Target, the nucleotidyl transferase AbiEii toxin of a type IV toxin-antitoxin system: MIPPRRHLTADVLTVGARYALVLAGECAVRAHGLAPAPKGETPAPAAGAEPLELPGGDDGWARRRRRPRRPRPVEVATQAADPMDRIAAVLRAGLAERGWEVRPVETDPLSARLLVTDPDTGEERTVDVVKETFWRPPVTTDLGPALALEDVIGTKVRALADRGTARDVVDVYLAAPGWTFPDLEEQGRRHAWDALDPADLQSRLEATDLLDDREFTARGLPEDAVPALRRWIRTWADDIAERLLEEEALRPPPEE

Starting design, a 64-residue minibinder: DPARRREVRRALNWAARIAERDGYPEPAEEIFEEFEDDPLEQLEALRDYVDRDFVDEALRYIAR

Structure prediction before any mutation:
């Protein structure tokens, strides 16, 4: 008899339903259809997880993806006020009851990381739980309940301002159609754990000039879309700079 | 410990965002200004605006 398939993401959402866990991070980006469609659509979906496929990749690249890559983390969010160590303990116990091997890695008031091993395959994945503020009700998606699009965008602007990786900026770019720069910034502020200083965001955007184009294409952006991305980044950085100069000009002169 | 202090500041900011979403932006701002360098006093003052279980967890985290 073939054993039942295990679906880590589905099990996390089921066990964590009492805490209203929803998809966040890259899973939520995919759930909203903001990630490029997988080229070739060749592998059957893994239980509860779908790797992001790069747009514009050649057909040979898609076929070579049959070799296992390290599975993506399961990323989930909650706004439950329950202590995070309690949430993590409930997830650990519930996943263990469903046959997963679970080891806690790190827990703090806003986040927890569990290392989860499928005992049948030996495959390891992390489960990341983060407290977020939901400014909109979560939505139902084909991948499960997820952060609303507005909240996904805010968490990605936070990541861009905090880290400024190629992944962070590509994720915001792909989500940004229909948003003004000030609206993106306000949404990022709503989700920021530290102050979201516009000057810091400007510096992160400007620092992307140091990234090779391959940093962006590795995150799924087609090579022919990179010039548009770089123009968009520069436009945003210039817009921040103009607003900061305008604010400085309106500030009263220093008193003597 | 700088890493622990950073995580407590982040917990306070999350509580402030909850308060802001729930209609209390000015009280959260006043608490941060009044107790600027005192995260224990900030946490105690936020008890009125966010879930007490969260505040108690953050206080325990500081005590570790």
């Amino acid at each position: 008899m073939i054993p039942p398939r295990r679906h880590l993401t589905a099990d996390v959402l089921t066990v964590g339903a009492r805490y209203a866990l929803v998809l966040a991070g890259e899973c939520a980006v995919r759930a909203h259809g903001l990630a490029p469609a997988p080229k070739g659509e060749t592998p059957a979906p893994a239980a509860g997880a779908e790797p992001l496929e790069l747009p514009g990749g050649d057909d040979g690249w898609a076929r070579r993806r049959r070799r296992p890559r390290r599975p993506r983390p399961v990323e989930v969010a909650t706004q439950a006020a329950d202590p995070m160590d309690r949430i993590a303990a409930v997830l650990r116990a519930g996943l263990a009851e469903r046959g997963w091997e679970v080891r806690p890695v790190e827990t703090d008031p806003l986040s927890a990381r569990l290392l989860v091993t499928d005992p049948d395959t030996g495959e390891e994945r992390t489960v990341d739980v983060v407290k977020e503020t939901f400014w909109r009700p979560p939505v139902t998606t084909d991948l499960g309940p997820a952060l609303a699009l507005e909240d996904v965008i805010g968490t990605k602007v936070r990541a861009l301002a905090d880290r400024g990786t190629a992944r962070d900026v590509v994720d915001v770019y792909l989500a940004a159609p229909g948003w003004t720069f000030p609206d993106l910034e306000e949404q990022g502020r709503r989700h920021a754990w530290d102050a979201l200083d516009p000057a810091d965001l400007q510096s992160r955007l400007e620092a992307t000039d140091l990234l090779d184009d391959r940093e962006f294409t590795a995150r799924g952006l087609p090579e022919d879309a990179v010039p548009a991305l770089r123009r968009w980044i520069r436009t945003w950085a210039d817009d921040i700079a103009e607003r900061l100069l305008e604010e400085e000009a309106l500030r009263p002169p220093p008193e003597e | 410990d700088p890493a622990r202090r950073r995580e407590v500041r982040r917990a306070l900011n999350w509580a402030a965002r909850i308060a802001e979403r729930d209609g209390y932006p000015e009280p959260a701002e006043e608490i941060f200004e009044e107790f600027e360098d005192d995260p224990l006093e900030q946490l105690e003052a936020l008890r009125d605006y966010v879930d007490r279980d969260f505040v108690d967890e953050a206080l325990r985290y500081i005590a570790r």

The binder meets the site mainly with its first and fourth helices. On helix 1, Trp14 lies against the target's Gln79, Leu110, Lys131 and Glu132, while Arg10 and Asn13 reach its Trp193. On helix 4, Phe54, Glu57 and Tyr61 cover the target's Pro83, Met84, Asp108 and Pro109. Throughout, residues numbered above 64 belong to the target and the rest to the binder.

All structures and binding outcomes here are computed, and none is measured. Each mutant is compared with the baseline, the best design up to that point.

The first mutant swaps Asn13 to Ser and Glu20 to Ile, both on helix 1, and the predicted effect is strongly negative. In the baseline, Asn13 rests on the target's Trp193 and hydrogen-bonds to its backbone, while Glu20 touches Trp135 and forms a salt bridge with Arg189. Serine may be too short for the first role, and isoleucine has no charge for the second. The mutant cannot be placed reliably on the target, and the two swaps cannot be judged separately.

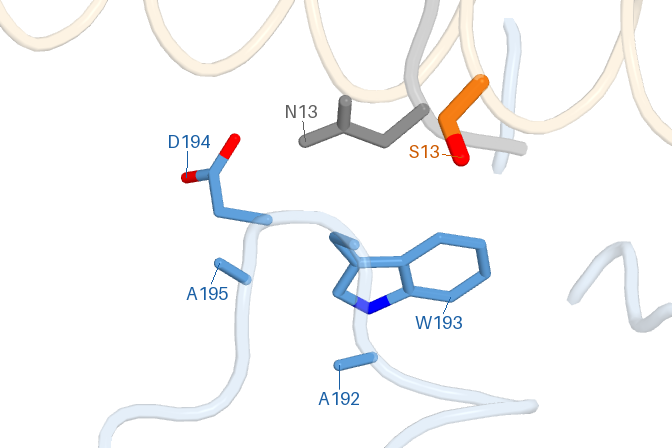
Asn13 to Ser near the target's Trp193 and Asp194, with the old side chain gray, the new one orange and target residues blue. Each close-up shows one of several predicted models, with close polar atoms joined by dashes; some don't hold up in repeat predictions, and the text doesn't count them.

Arg21 to Tyr, on helix 1, is predicted to be very harmful. The arginine hydrogen-bonds to the target's Gln79 and the backbone of Phe134, and lies along Thr133 and Trp135. With tyrosine there is no dependable pose. A stiff ring probably cannot reproduce the reach and hydrogen bonding of arginine's flexible chain and guanidinium tip.

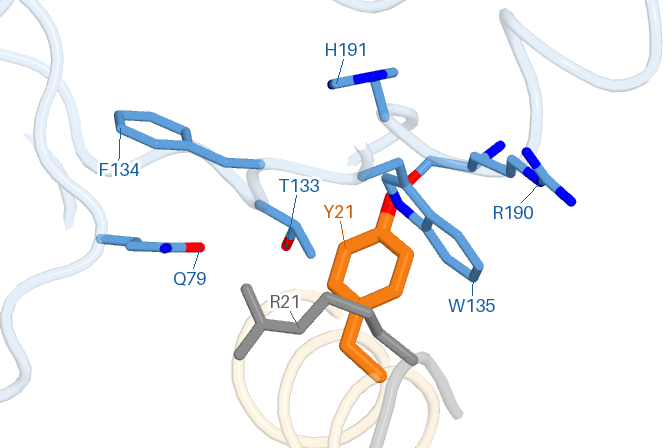
Arg21 to Tyr, laid onto the baseline pose, with the target's Gln79, Thr133, Phe134 and Trp135.

Combining Arg21 to Tyr with Asp51 to Pro also has a strongly negative predicted effect. Asp51 sits in the loop before helix 4, against the target's Ala81, and proline would restrict the backbone there. Placement is again uncertain. Since the tyrosine does comparable damage alone, this shows only that proline does not rescue it.

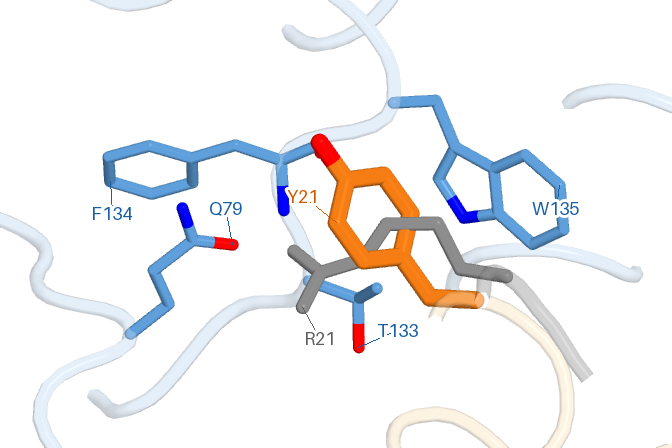
Arg21 to Tyr from the double mutant, overlaid on the baseline pose beside the target's Gln79 and Thr133 to Trp135.

Arg9 to Tyr with Arg21 to Leu is predicted to be harmful. Arg9, on helix 1, only grazes the target's Trp193 and Asp194. Leucine keeps some nonpolar bulk at position 21 but cannot make the arginine's hydrogen bonds. That loss is a plausible cause, though the swaps come together and no trustworthy pose emerges.

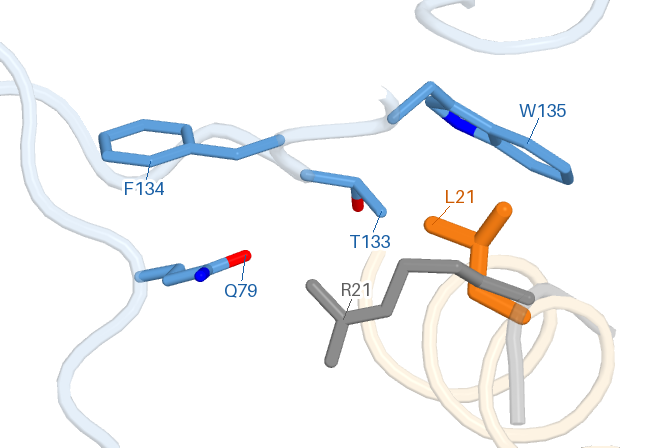
Arg21 to Leu, superposed on the baseline pose, near the target's Gln79, Thr133 and Trp135.

Asp51 to Tyr is predicted to be harmless, with no real gain. The ring rests on the target's Ala81 as the aspartate did, suggesting that this contact needs no particular charge. Elsewhere, Glu20 leaves Trp135, while like-charge pairings of Arg17 with Arg189 and Glu20 with Glu186 disappear. The baseline keeps Asp51.

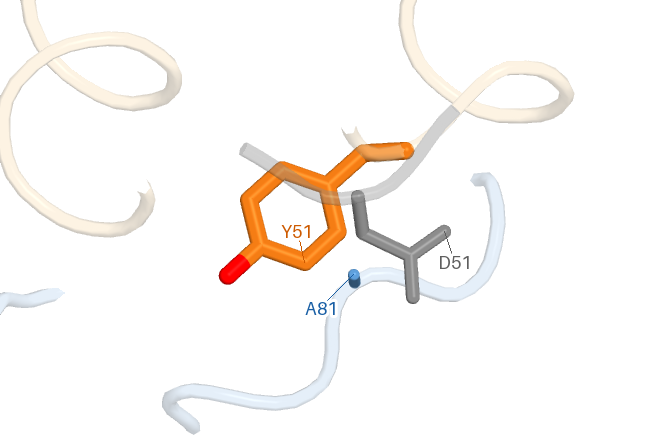
Asp51 to Tyr beside the target's Ala81.

Swapping Ala58 to Tyr, on helix 4, has a negative predicted effect. The alanine just brushes the target's Pro109, and the mutant finds no convincing position on the target. There is probably too little room between helix and proline for an aromatic ring.

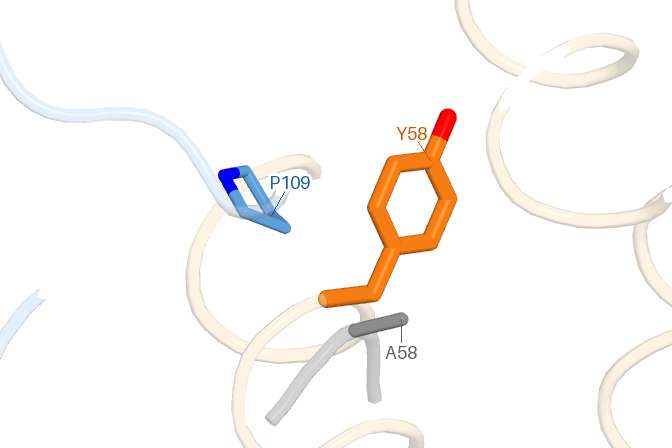
Ala58 to Tyr next to the target's Pro109.

For Arg60 to Leu, also on helix 4, the predicted effect is neutral. Neither side chain makes a lasting contact with the target, which fits the lack of change. Glu57 stops packing against Met84 at no evident net cost, and the swap is not kept.

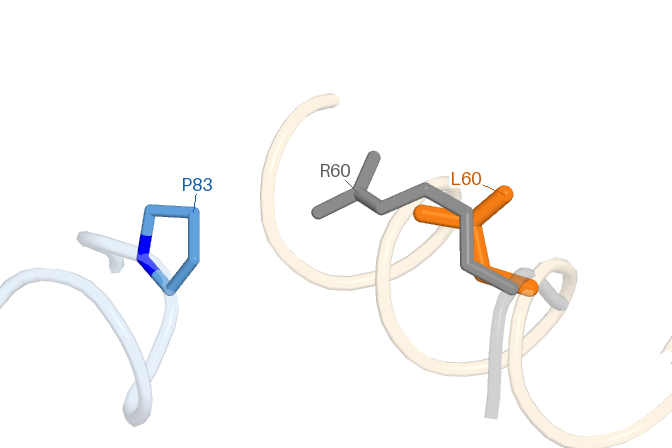
Arg60 to Leu with the target's Pro83.

Arg21 to Lys together with Glu57 to Arg is predicted to be very harmful. Glu57 packs against the target's Pro83 and Met84 and hydrogen-bonds to the Met84 backbone, despite lying near the acidic Asp85. Arginine would complement that charge, but its side chain cannot accept a backbone hydrogen bond as glutamate can. Lysine at 21 keeps the charge and loses the guanidinium. The pose is unresolved, and either swap could be responsible.

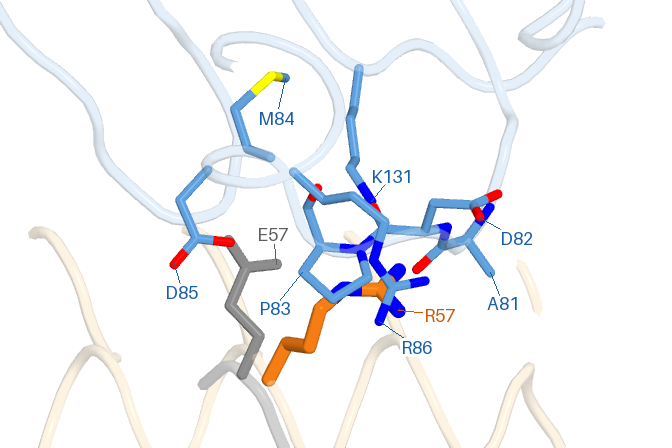
Glu57 to Arg, laid onto the baseline pose, with the target's Ala81 to Arg86 and Lys131.

The predicted effect of Tyr61 to Arg is negative. This helix 4 ring covers the target's Asp108 and Pro109, and the arginine mutant has no reliable placement. A flat aromatic face against proline seems to be worth more than a positive charge near the aspartate.

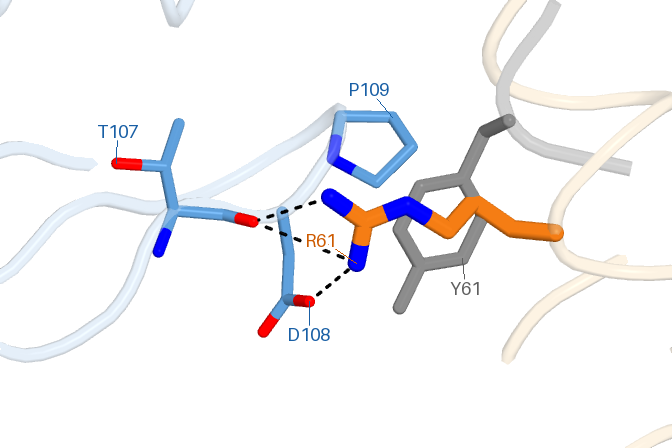
Tyr61 to Arg by the target's Thr107, Asp108 and Pro109.

Ile18 to Met with Asp51 to Leu is predicted to be harmless but no improvement. Ile18, on helix 1, packs against the target's Thr133, whereas methionine only skims Thr133 and Gln79. Leu51 likewise has a looser hold on Ala81. Both contacts fade without a net penalty, so they appear peripheral. Neither swap is kept.

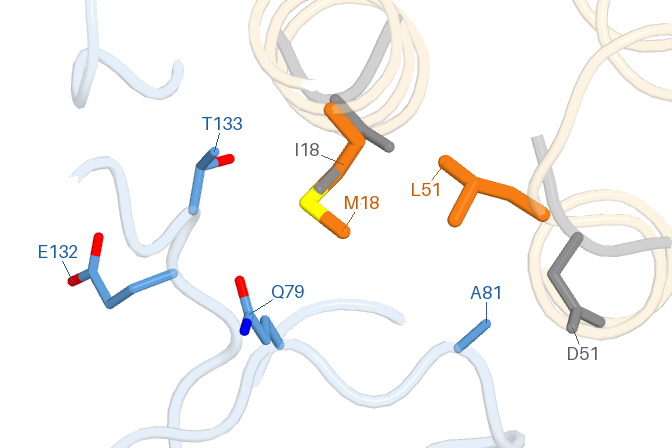
Ile18 to Met and Asp51 to Leu, with the target's Gln79, Ala81, Glu132 and Thr133.

Arg21 to Asn is predicted to be harmful. The model cannot settle on a pose. Asparagine can hydrogen-bond, but is probably too short to reach the target's Gln79 and Phe134 while lying along Trp135. Taken with the tyrosine result, this suggests that the starting design needs both length and a polar tip here.

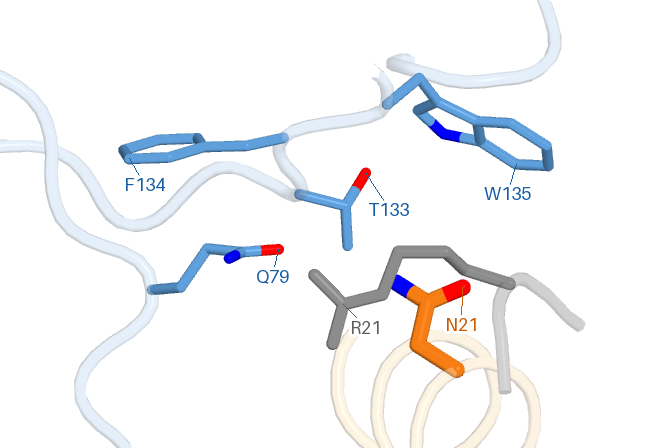
Arg21 to Asn near the target's Gln79, Thr133, Phe134 and Trp135.

Ala11 to Ile, on helix 1, is predicted to be very helpful. Alanine hardly reaches the target's Pro109 and Leu110, while isoleucine packs against both. The branched hydrocarbon probably fills a gap over this nonpolar loop. Elsewhere, Arg10 loses its salt bridge with Asp194, Ile18 leaves Thr133 and Asp51 nears the like-charged Asp82, while Arg17 moves away from Arg189. The new packing appears to outweigh the losses, and this mutant becomes the baseline.

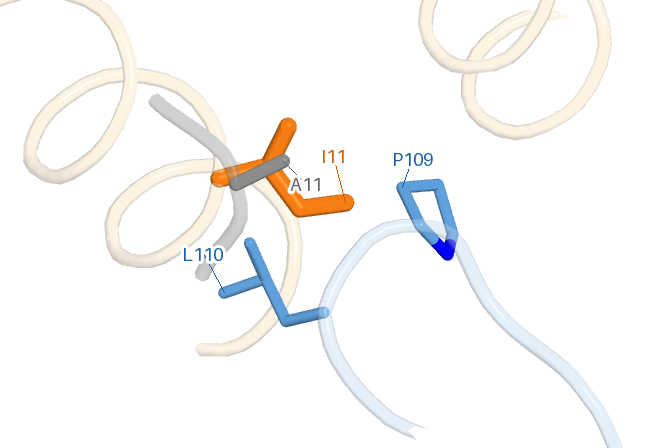
Ala11 to Ile with the target's Pro109 and Leu110.

On that baseline, Tyr24 to His has a positive predicted effect. The position lies in the loop after helix 1, and neither ring is in steady contact with the target. Arg9 gains packing against Ala195, but the contacts do not show how the swap brings this about. His24 is carried forward with Ile11.

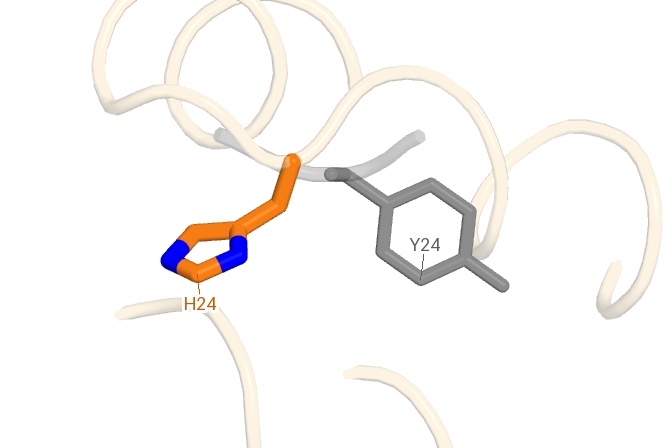
Tyr24 to His, with no target residue close enough to draw.

Arg6 to Tyr, early in helix 1, is predicted to be harmful. In the current baseline, Arg6 forms a salt bridge with the target's Asp162. Tyrosine hydrogen-bonds to that aspartate and packs against it and Ala195, but offers no charge. Arg10 also loses its packing on Trp193 and its hydrogen bond to the Ala195 backbone, and Trp14 parts from Trp193. The ring's own contacts seem a poor trade for the ion pair and its neighbors' grip.

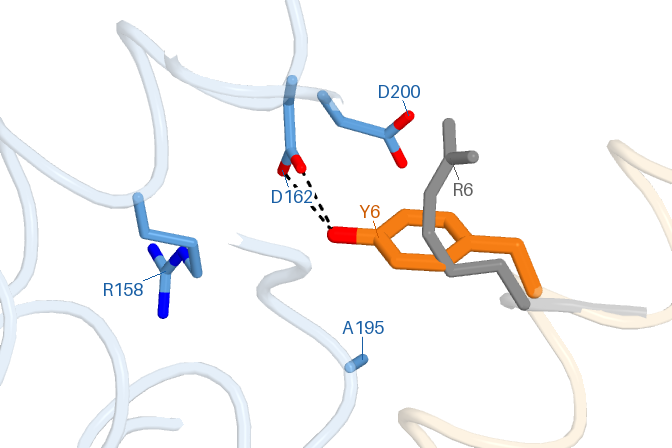
Arg6 to Tyr among the target's Arg158, Asp162, Ala195 and Asp200.

Tyr61 to Lys has a negative predicted effect. Lysine still touches the target's Pro109 and adds a hydrogen bond to the Thr107 backbone, but gives up the packing on Asp108. Phe54 gains contact with Leu110 as Trp14 loses Ala80. As with arginine, a flexible positive chain appears to be a poor substitute for the ring.

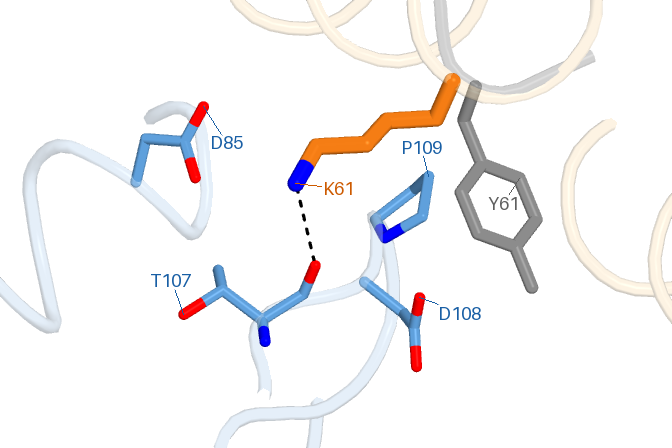
Tyr61 to Lys with the target's Asp85, Thr107, Asp108 and Pro109.

Asn13 to Leu is predicted to be harmful. Leucine still packs against the target's Trp193 but cannot hydrogen-bond to its backbone. Arg9 and Arg10 lose their contacts with Ala195, and Trp14 trades Trp193 for Gln79 and Glu132. The asparagine's hydrogen bond probably helps hold helix 1 in register along this loop.

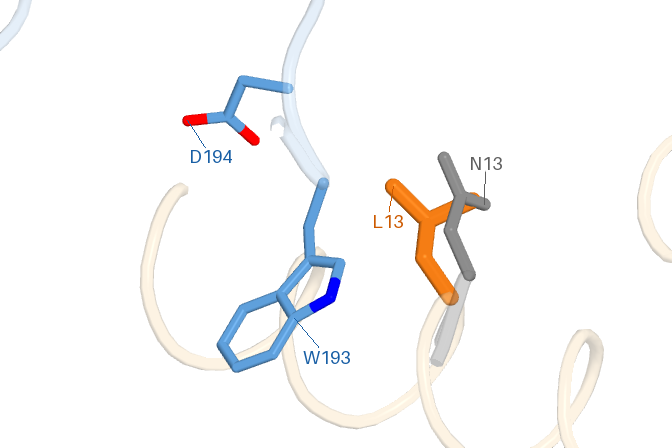
Asn13 to Leu beside the target's Trp193 and Asp194.

Pro27 to Glu with Ala28 to Val, both on helix 2, is predicted to be helpful. Neither position has a steady target contact before or after, and a salt bridge that Arg60 makes with Asp85 in this baseline is lost, so the contacts do not explain the gain. An effect on the binder's own fold is possible, and neither swap can be credited alone. Both are kept.

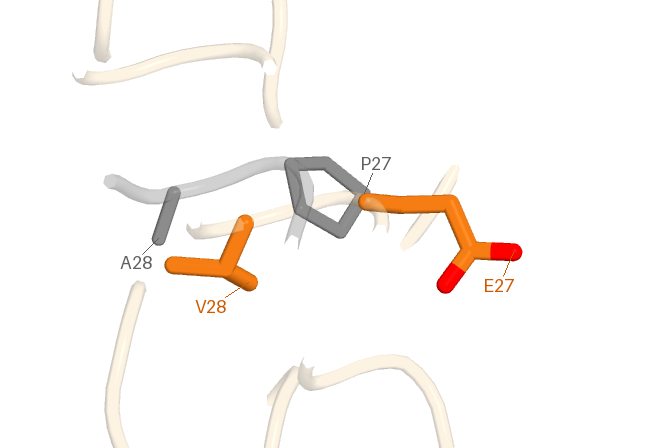
Pro27 to Glu and Ala28 to Val, with no target residue near enough to show.

The best design overall carries Ala11 to Ile, Tyr24 to His, Pro27 to Glu and Ala28 to Val. It is predicted to bind far better than the start, with a confidently modeled interface.

Final design: DPARRREVRRILNWAARIAERDGHPEEVEEIFEEFEDDPLEQLEALRDYVDRDFVDEALRYIAR

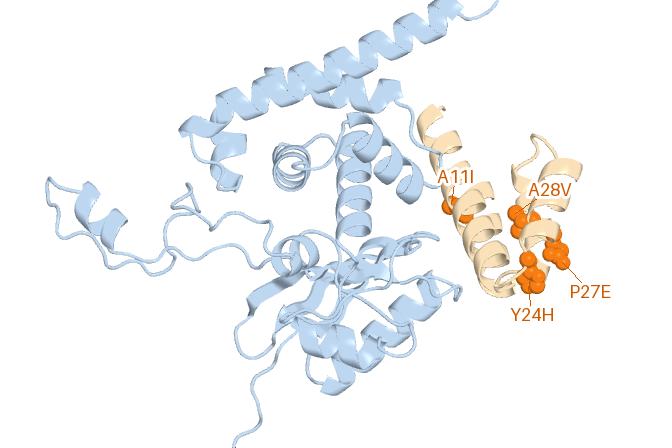
The final complex, with the target pale blue, the binder pale orange and the side chains that differ from the start as orange spheres.

For this target, the predictions favor close nonpolar packing over Pro109 and Leu110. The clearest gain comes from isoleucine at binder position 11, with Phe54, a small Ala58 and an aromatic Tyr61 also surrounding the proline. Trp14, never swapped, spans the site from Ala80 and Leu110 to Lys131, Glu132 and Trp193.

Around this core, the models favor polar side chains that grip the target's backbone: Asn13 at Trp193, Arg10 at Ala195, and Glu57 at Met84 and Asp85. A positive charge near Asp162 also appears useful, supplied by Arg6 in an earlier baseline and by Arg10 in the final model. Arg21 is worth keeping, since every mutant of the starting design that replaces it fares worse, although it makes no steady contact in the final complex, where Arg17 covers Thr133 and Trp135.

Positions 18, 51 and 60 tolerate some change, and sites away from the interface, such as 24, 27 and 28, can still offer predicted gains. The predictions argue against a bulky ring at 58, tyrosine at 6, leucine at 13, and trading the ring at 61 for a positive charge just because Asp108 is nearby.